Mutating a minibinder against a Flavobacterium DUF1801 protein

Our target is a DUF1801 domain-containing protein from Flavobacterium, or possibly one domain of it: MDTETASFFEKLSHPLQAGILHLRDGIKNSFPSLRENIKWNAPNYQYKDIDFLTFNLAKPKEIRLVLHRGAKVKEALTDNLIDDQSGLLQWAAKDRAILTFSSMDEITAQEQNLKAIIQKWMDRL

Our starting minibinder: MELEEILEEEDADEEILTFATIFSFFAKEEPGISGEIVKLGKAVIKEMKKASPEEREELVNRAFLLLQELFDKAENQ

A model of the two together, with the target as the first chain:
């Protein structure tokens, strides 16, 4: 873990910071091959040097995750990139979606669904 | 809405698409400040297209600070 990332988490001040840390720990434990950095004042994750999972913390009472893929991939998609049976994803495009958590209870209730979504997304990168 | 149009563009770069996604969902979710969110998002995207990678990071960080101020203002009203 680099100095910028360590400093970010040491200084983290957010109404849901316990939830942010919980999600971070779960992601790192389940997907140790991911690289973590700080982008746009929030955690960001890369697989095979592709940015694909980006936190956004601008709204103070929620944690937003954006799933996306590199713009240099020109694969034509006929359907959404993954099949999400949980209903957690709100889609902006076939390869771009968000998830939103507003409480620790919501995070813990959905944690296994989130892990499944991340794995499926990684398999398509 | 122009933010949604950017999401449909095949040649927009990944950072612009991710930024537009974030702002587009916030605008839809916050009807009372949707116009302000869209106006801010469009202005920032215009500048992102002209900026170097280093300049772009500063623009986006400032944009999210301004967005947070919009959320704080709406909550207090």
């Amino acid at each position: 873990m680099d100095t910028e990332t360590a400093s970010f988490f040491e200084k983290l001040s957010h109404p849901l910071q316990a939830g942010i840390l919980h999600l971070r720990d779960g992601i790192k434990n389940s997907f140790p091959s991911l690289r973590e950095n700080i982008k746009w004042n929030a955690p960001n994750y890369q697989y095979k040097d592709i940015d694909f999972l980006t936190f956004n913390l601008a709204k103070p009472k929620e944690i937003r995750l954006v799933l996306h893929r590199g713009a240099k991939v020109k694969e034509a998609l006929t359907d959404n990139l993954i099949d999400d049976q949980s209903g957690l994803l709100q889609w902006a495009a076939k390869d771009r979606a968000i998830l939103t958590f507003s409480s620790m209870d919501e995070i813990t209730a959905q944690e296994q669904n989130l892990k499944a979504i991340i794995q499926k997304w990684m398999d398509r990168l | 809405m122009e933010l949604e149009e950017i999401l449909e563009e095949e040649d927009a770069d990944e950072e612009i698409l991710t930024f537009a996604t974030i702002f587009s969902f916030f605008a839809k979710e916050e009807p009372g400040i949707s116009g302000e969110i869209v106006k801010l998002g469009k202005a920032v995207i215009k500048e992102m297209k002209k900026a170097s990678p280093e300049e772009r990071e500063e623009l986006v960080n400032r944009a999210f600070l301004l967005l947070q101020e919009l959320f704080d203002k709406a909550e207090n009203q």

Every structure and binding effect here comes from computation, with nothing measured.

1. After I22->V + F26->R, the binder is predicted to bind far more loosely than the parent, our starting design. In the parent's helix 2, I22 rests against target W40, N56 and V66, and F26 against target K59 and R64. Valine is shorter, and arginine brings positive charge toward two positive residues. Either could matter, but the mutant has no reliable pose to inspect.

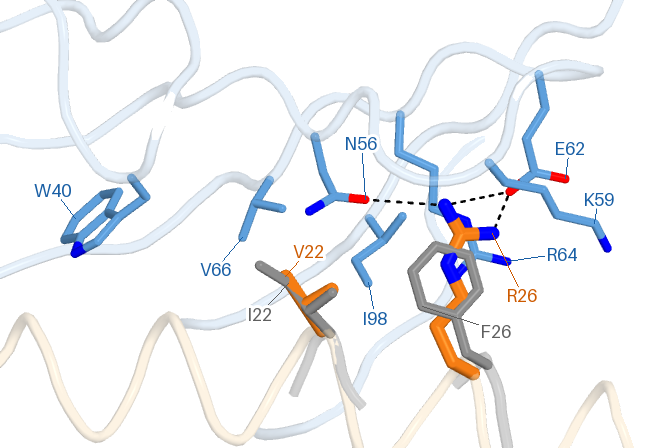
Binder I22->V + F26->R near target W40, N56, K59, R64 and V66, with old side chains gray, new ones orange and target residues blue. Each close-up shows one of several predicted models, with close polar atoms joined by dashes; the discussion ignores those that don't recur across predictions.

2. The F19->W + Q68->L substitutions sharply reduce predicted affinity. F19, on helix 2, lies against target W40, while Q68, on helix 4, only grazes target A58. Tryptophan may be too bulky here, though with the mutant's placement uncertain, we cannot say.

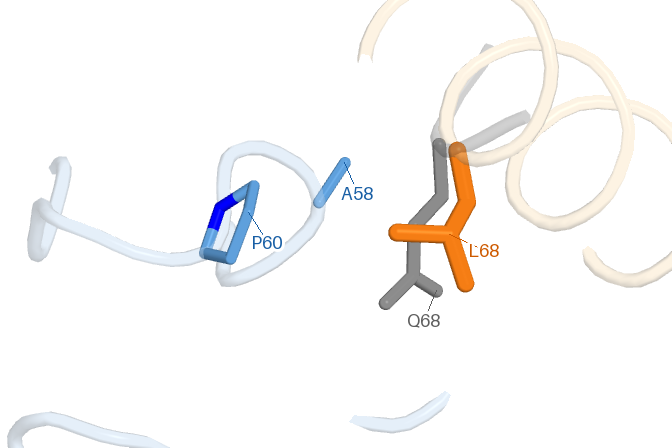
Q68->L overlaid on the parent's pose, beside target A58 and P60.

3. The F26->M + Q68->F + D72->A + E75->D change seems to do little to predicted binding, so the parent stays. M26 keeps target K59 but loses R64, while F68 settles against target A58 and P60. A72 remains peripheral, and D75 preserves the salt bridge to target K61. Gains and losses may simply cancel.

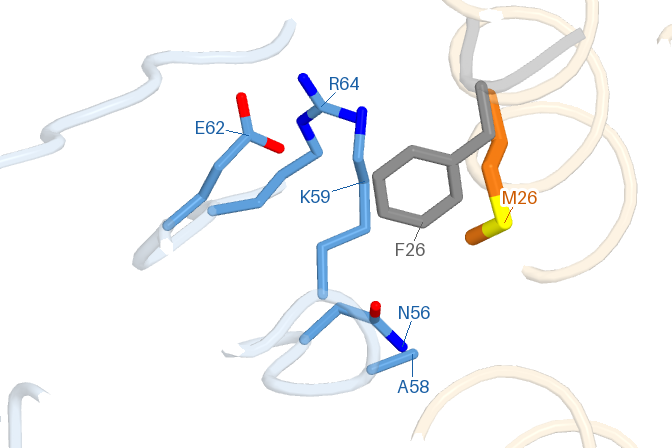
F26->M with target N56, A58, K59, E62 and R64.

4. With F25->R + E30->P + Q68->M + E75->K, the binder is expected to bind much less tightly, and its position becomes uncertain. The parent's F25 covers target Q90, A92 and I98, a largely nonpolar strand surface that should suit arginine poorly. We also remove the acids that pair with target lysines: loop residue E30 with K59, and E75 with K61.

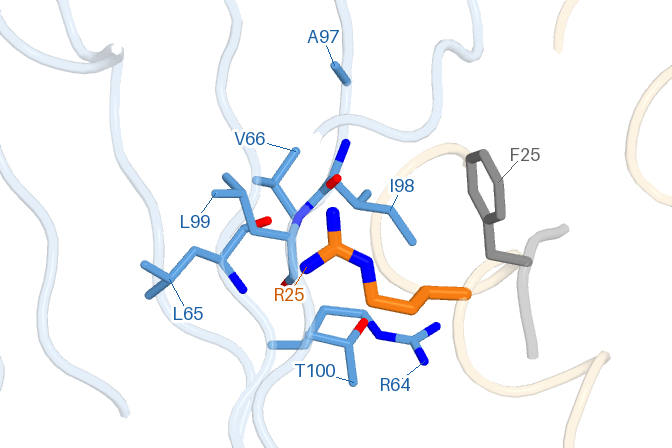
F25->R overlaid on the parent's pose, near target R64, V66 and I98.

5. In the model, L7->Q + L17->I + E29->Y + F71->L renders the binder far less sticky toward the target. No clear binding mode emerges. In the parent, L17 leans on target R96, F71 spans the target loop from A58 to P60, and E29, on helix 2, forms a salt bridge with target R64. Tyrosine cannot supply that charge, but it is one suspect among four.

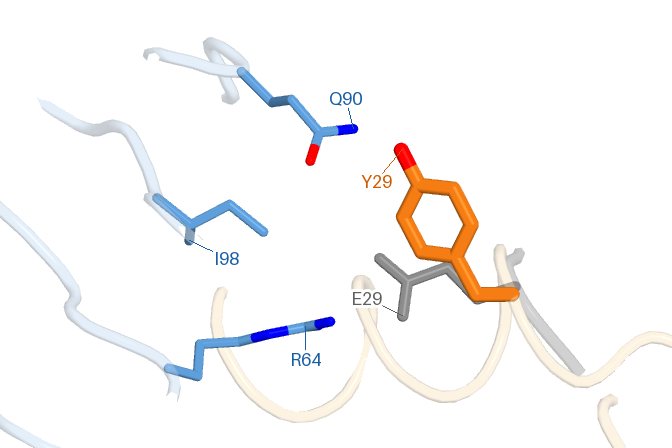
E29->Y overlaid on the parent's pose, with target R64, Q90 and I98.

6. Following L7->F + T21->M + F26->I + E30->K, the complex shows severely impaired predicted binding and no dependable arrangement. T21 sits against target R96, where methionine would need more room. K30 also puts a positive charge where the parent's acid pairs with target K59, so repulsion is plausible.

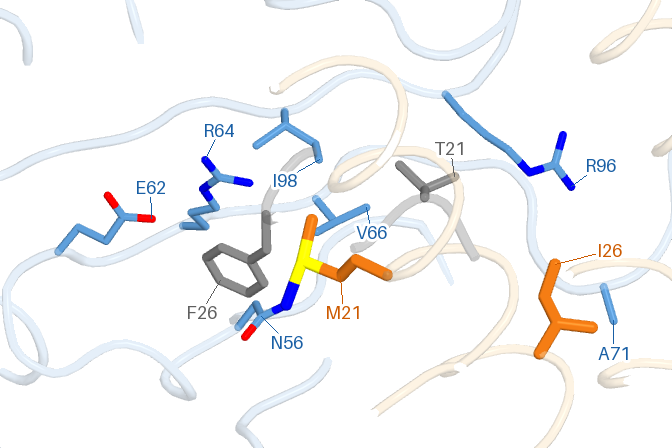
T21->M + F26->I near target N56, R64, V66, R96 and I98.

7. After F25->Q + V60->L, the binder is predicted to bind more loosely. L60, on helix 4, still meets target W40, as valine does. But Q25 only brushes target R64, Q90 and I98, giving up phenylalanine's packing, and binder E15 loses its packing against target K39 and W40. This suggests that position 25 needs a nonpolar side chain.

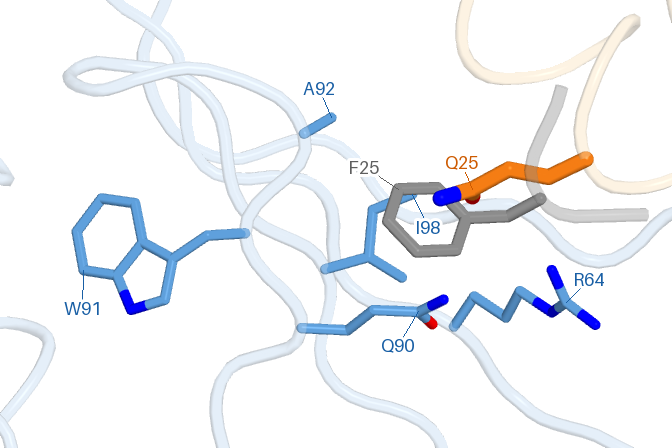
F25->Q with target R64, Q90, W91, A92 and I98.

8. The L17->P + E29->R + E30->D + E75->D substitutions greatly reduce predicted affinity, leaving no trustworthy pose. Proline may disrupt helix 2 where it meets target R96, and R29 would face the like charge of target R64. Both aspartates keep their charge, making them less obvious culprits.

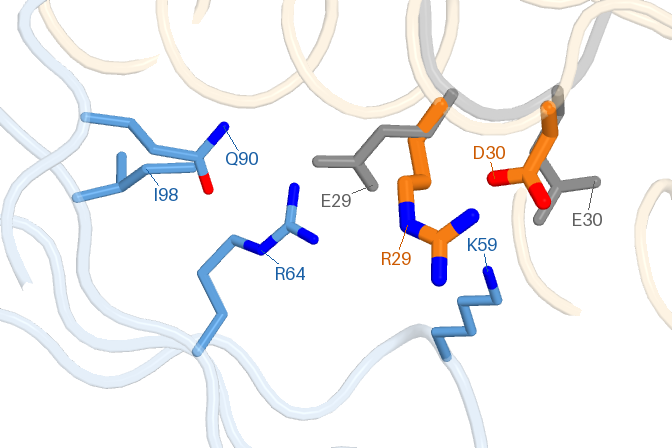
E29->R + E30->D overlaid on the parent's pose, with target K59, R64, Q90 and I98.

9. The L7->V + F26->L + E29->M + L67->H change seems to hurt predicted binding badly. L7 and L67 hardly reach the target in the parent, whereas F26 and E29 both engage target R64. Losing that ring and that charge may be responsible, but the modelled complex is too uncertain to tell.

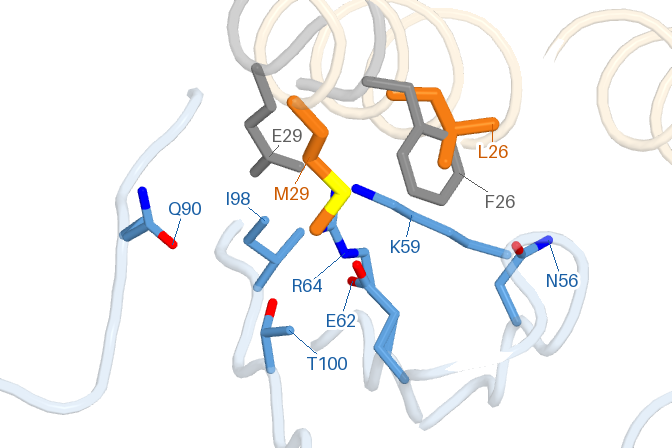
F26->L + E29->M overlaid on the parent's pose, near target N56, K59, R64 and I98.

10. With E15->Q + F26->M + E29->F + E30->D, the binder is expected to bind far less tightly. F29 finds target Q90 and I98, M26 meets target N56 and R64, and D30 pairs with target K59 and R64. But Q15 loses the salt bridge to target K39, and binder E14 and L17 let go of target H68 and R96. Apparently the new contacts cannot make up for loosening this end of helix 2.

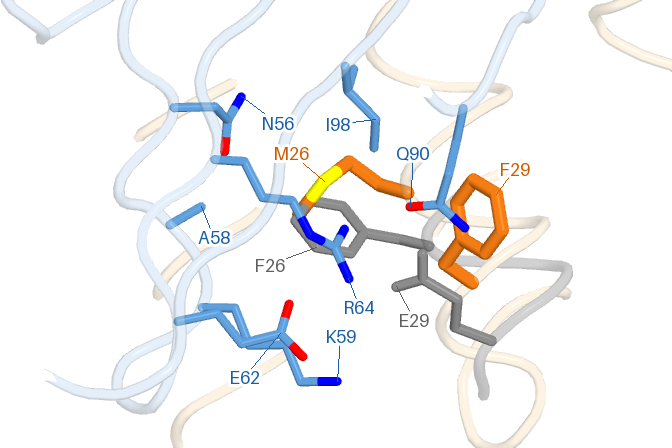
F26->M + E29->F with target N56, K59, R64, Q90 and I98.

11. L7->F + F19->Y + E29->L + N61->Q renders the modelled binder much less sticky, with no convincing placement. Y19 adds a hydroxyl to a ring lying against target W40, while positions 7 and 61 are marginal in the parent. And again, position 29 loses the charge that pairs with target R64.

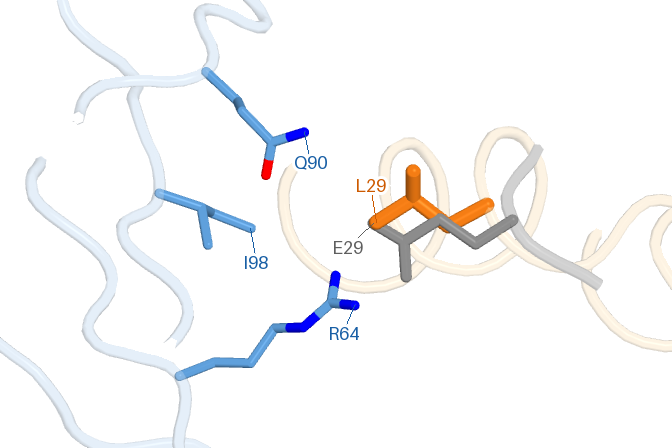
E29->L with target R64, Q90 and I98.

12. Following E14->D + Q68->T, the complex shows improved predicted binding, and this design becomes the parent. The shorter D14, on helix 2, keeps the hydrogen bond to target H68, adds one to the backbone of target G70, and forms a salt bridge with target R96, despite the like charge of target D51 nearby. T68 hydrogen-bonds to the backbone of target A58, which glutamine only skimmed. Either mutation, or both, could bring the gain.

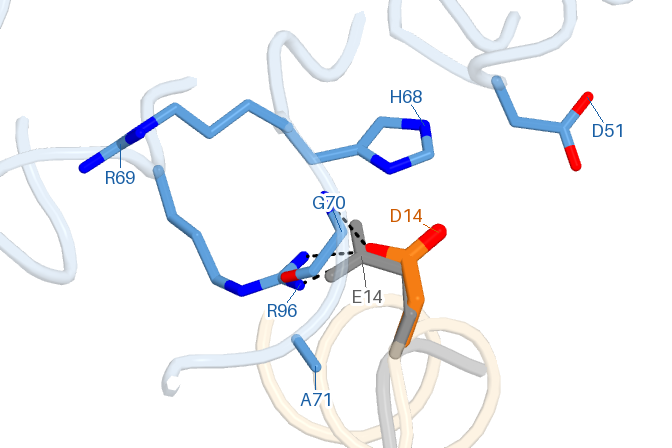
E14->D with target D51, H68, G70, A71 and R96.

13. After L7->M + E29->Q, the binder is predicted to bind far more loosely than the new parent. Residue 7, on helix 1, just grazes target A92 either way. Q29 has nearly glutamate's shape, but offers target R64 only a hydrogen bond in place of a salt bridge. This is our best hint that the charge itself matters, even with acidic target E62 close by.

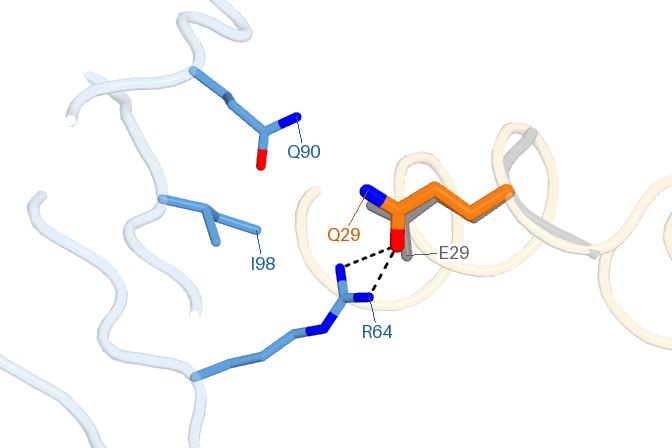
E29->Q with target R64, Q90 and I98.

14. The E15->D + F25->I + F26->Y + E75->D substitutions reduce predicted affinity. D15 retains the salt bridge to target K39, and Y26 adds a hydrogen bond to target N56. However, I25 holds target Q90 and I98 without reaching A92, and D75 loses target K61. The same aspartate keeps that bridge in design 3, so its reach seems to depend on context.

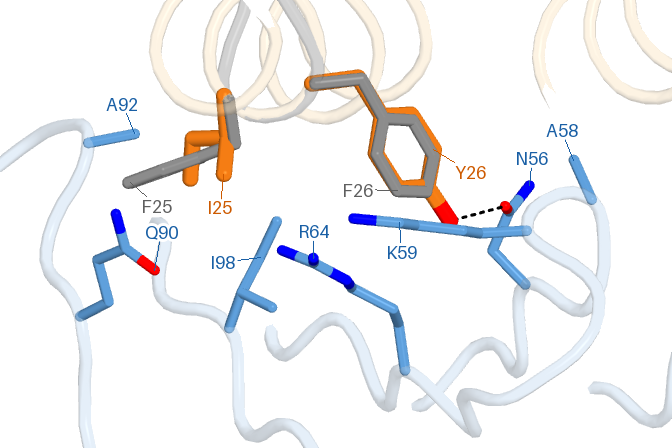
F25->I + F26->Y with target N56, K59, R64, Q90, A92 and I98.

15. The A63->G + F64->N change seems to leave predicted binding about where it was, and we keep the parent. Position 63 has no lasting target contact either way. N64 gives up phenylalanine's packing on target W40, but keeps A58 and hydrogen-bonds to target N56. Binder E57 and N61, also on helix 4, now meet target W40, perhaps compensating.

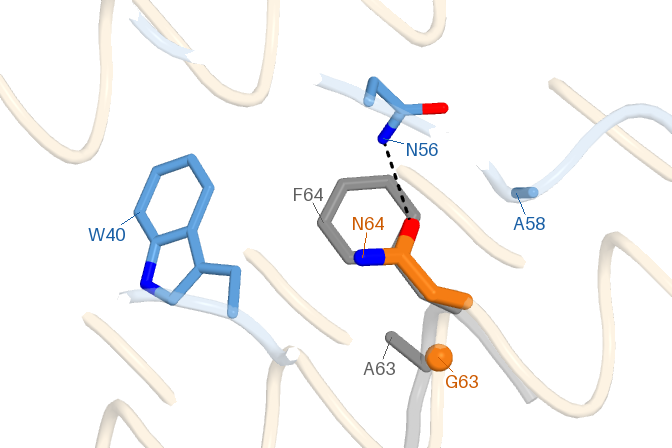
A63->G + F64->N with target W40, N56 and A58.

16. With E15->D + F25->I + E29->D + D72->I, the binder is expected to bind more tightly, and we carry all four forward. D29 keeps the salt bridge to target R64, adds a hydrogen bond to target Q90, and no longer sits close to target E62. I25 now covers target Q90, A92 and I98, D15 still pairs with target K39, and I72 stays at the fringe of target P60. Since D15 and I25 also appear in design 14, which is predicted to be weaker, the combination seems to matter.

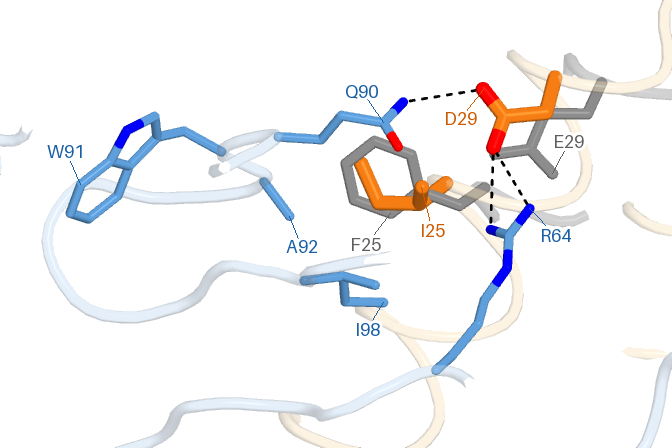
F25->I + E29->D with target R64, Q90, W91, A92 and I98.

That last design is our best, with a confidently modelled interface and far better predicted binding than the start. It carries E14->D + E15->D + F25->I + E29->D + Q68->T + D72->I.

The final sequence: MELEEILEEEDADDDILTFATIFSIFAKDEPGISGEIVKLGKAVIKEMKKASPEEREELVNRAFLLLTELFIKAENQ

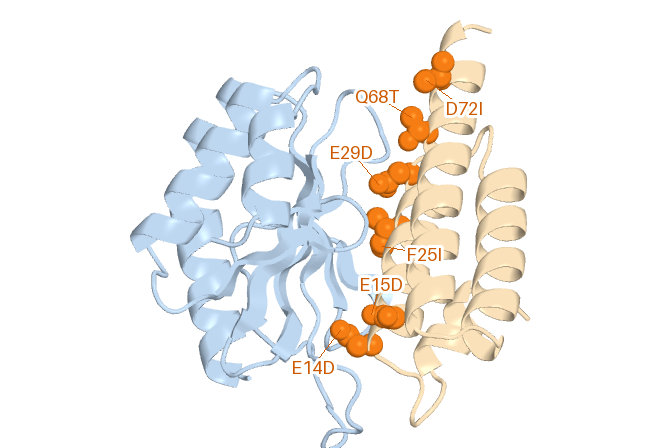
The final complex, with the target pale blue, the binder pale orange and side chains that differ from the start as orange spheres.

So what does this target want? The predictions favor a binder whose helix 2 has a nonpolar middle and acidic ends. Aspartates at 14, 15 and 29 pair with target R96, K39 and R64, respectively, while E30 and E75 meet target K59 and K61. Between the helix's ends, F19 and I22 pack against target W40, F26 against target K59 and R64, and a hydrophobic residue at 25 covers target A92 and I98. On helix 4, T68 bonds to the backbone of target A58, with F71 packed alongside, while position 64 appears more forgiving.

Above all, the predictions favor keeping an acid at 29, since every design without one falls far behind. They also argue against polar side chains at 25, positive charges facing the target's lysines and arginines, and proline within helix 2. Because the mutations always come in groups, each of these preferences remains an inference.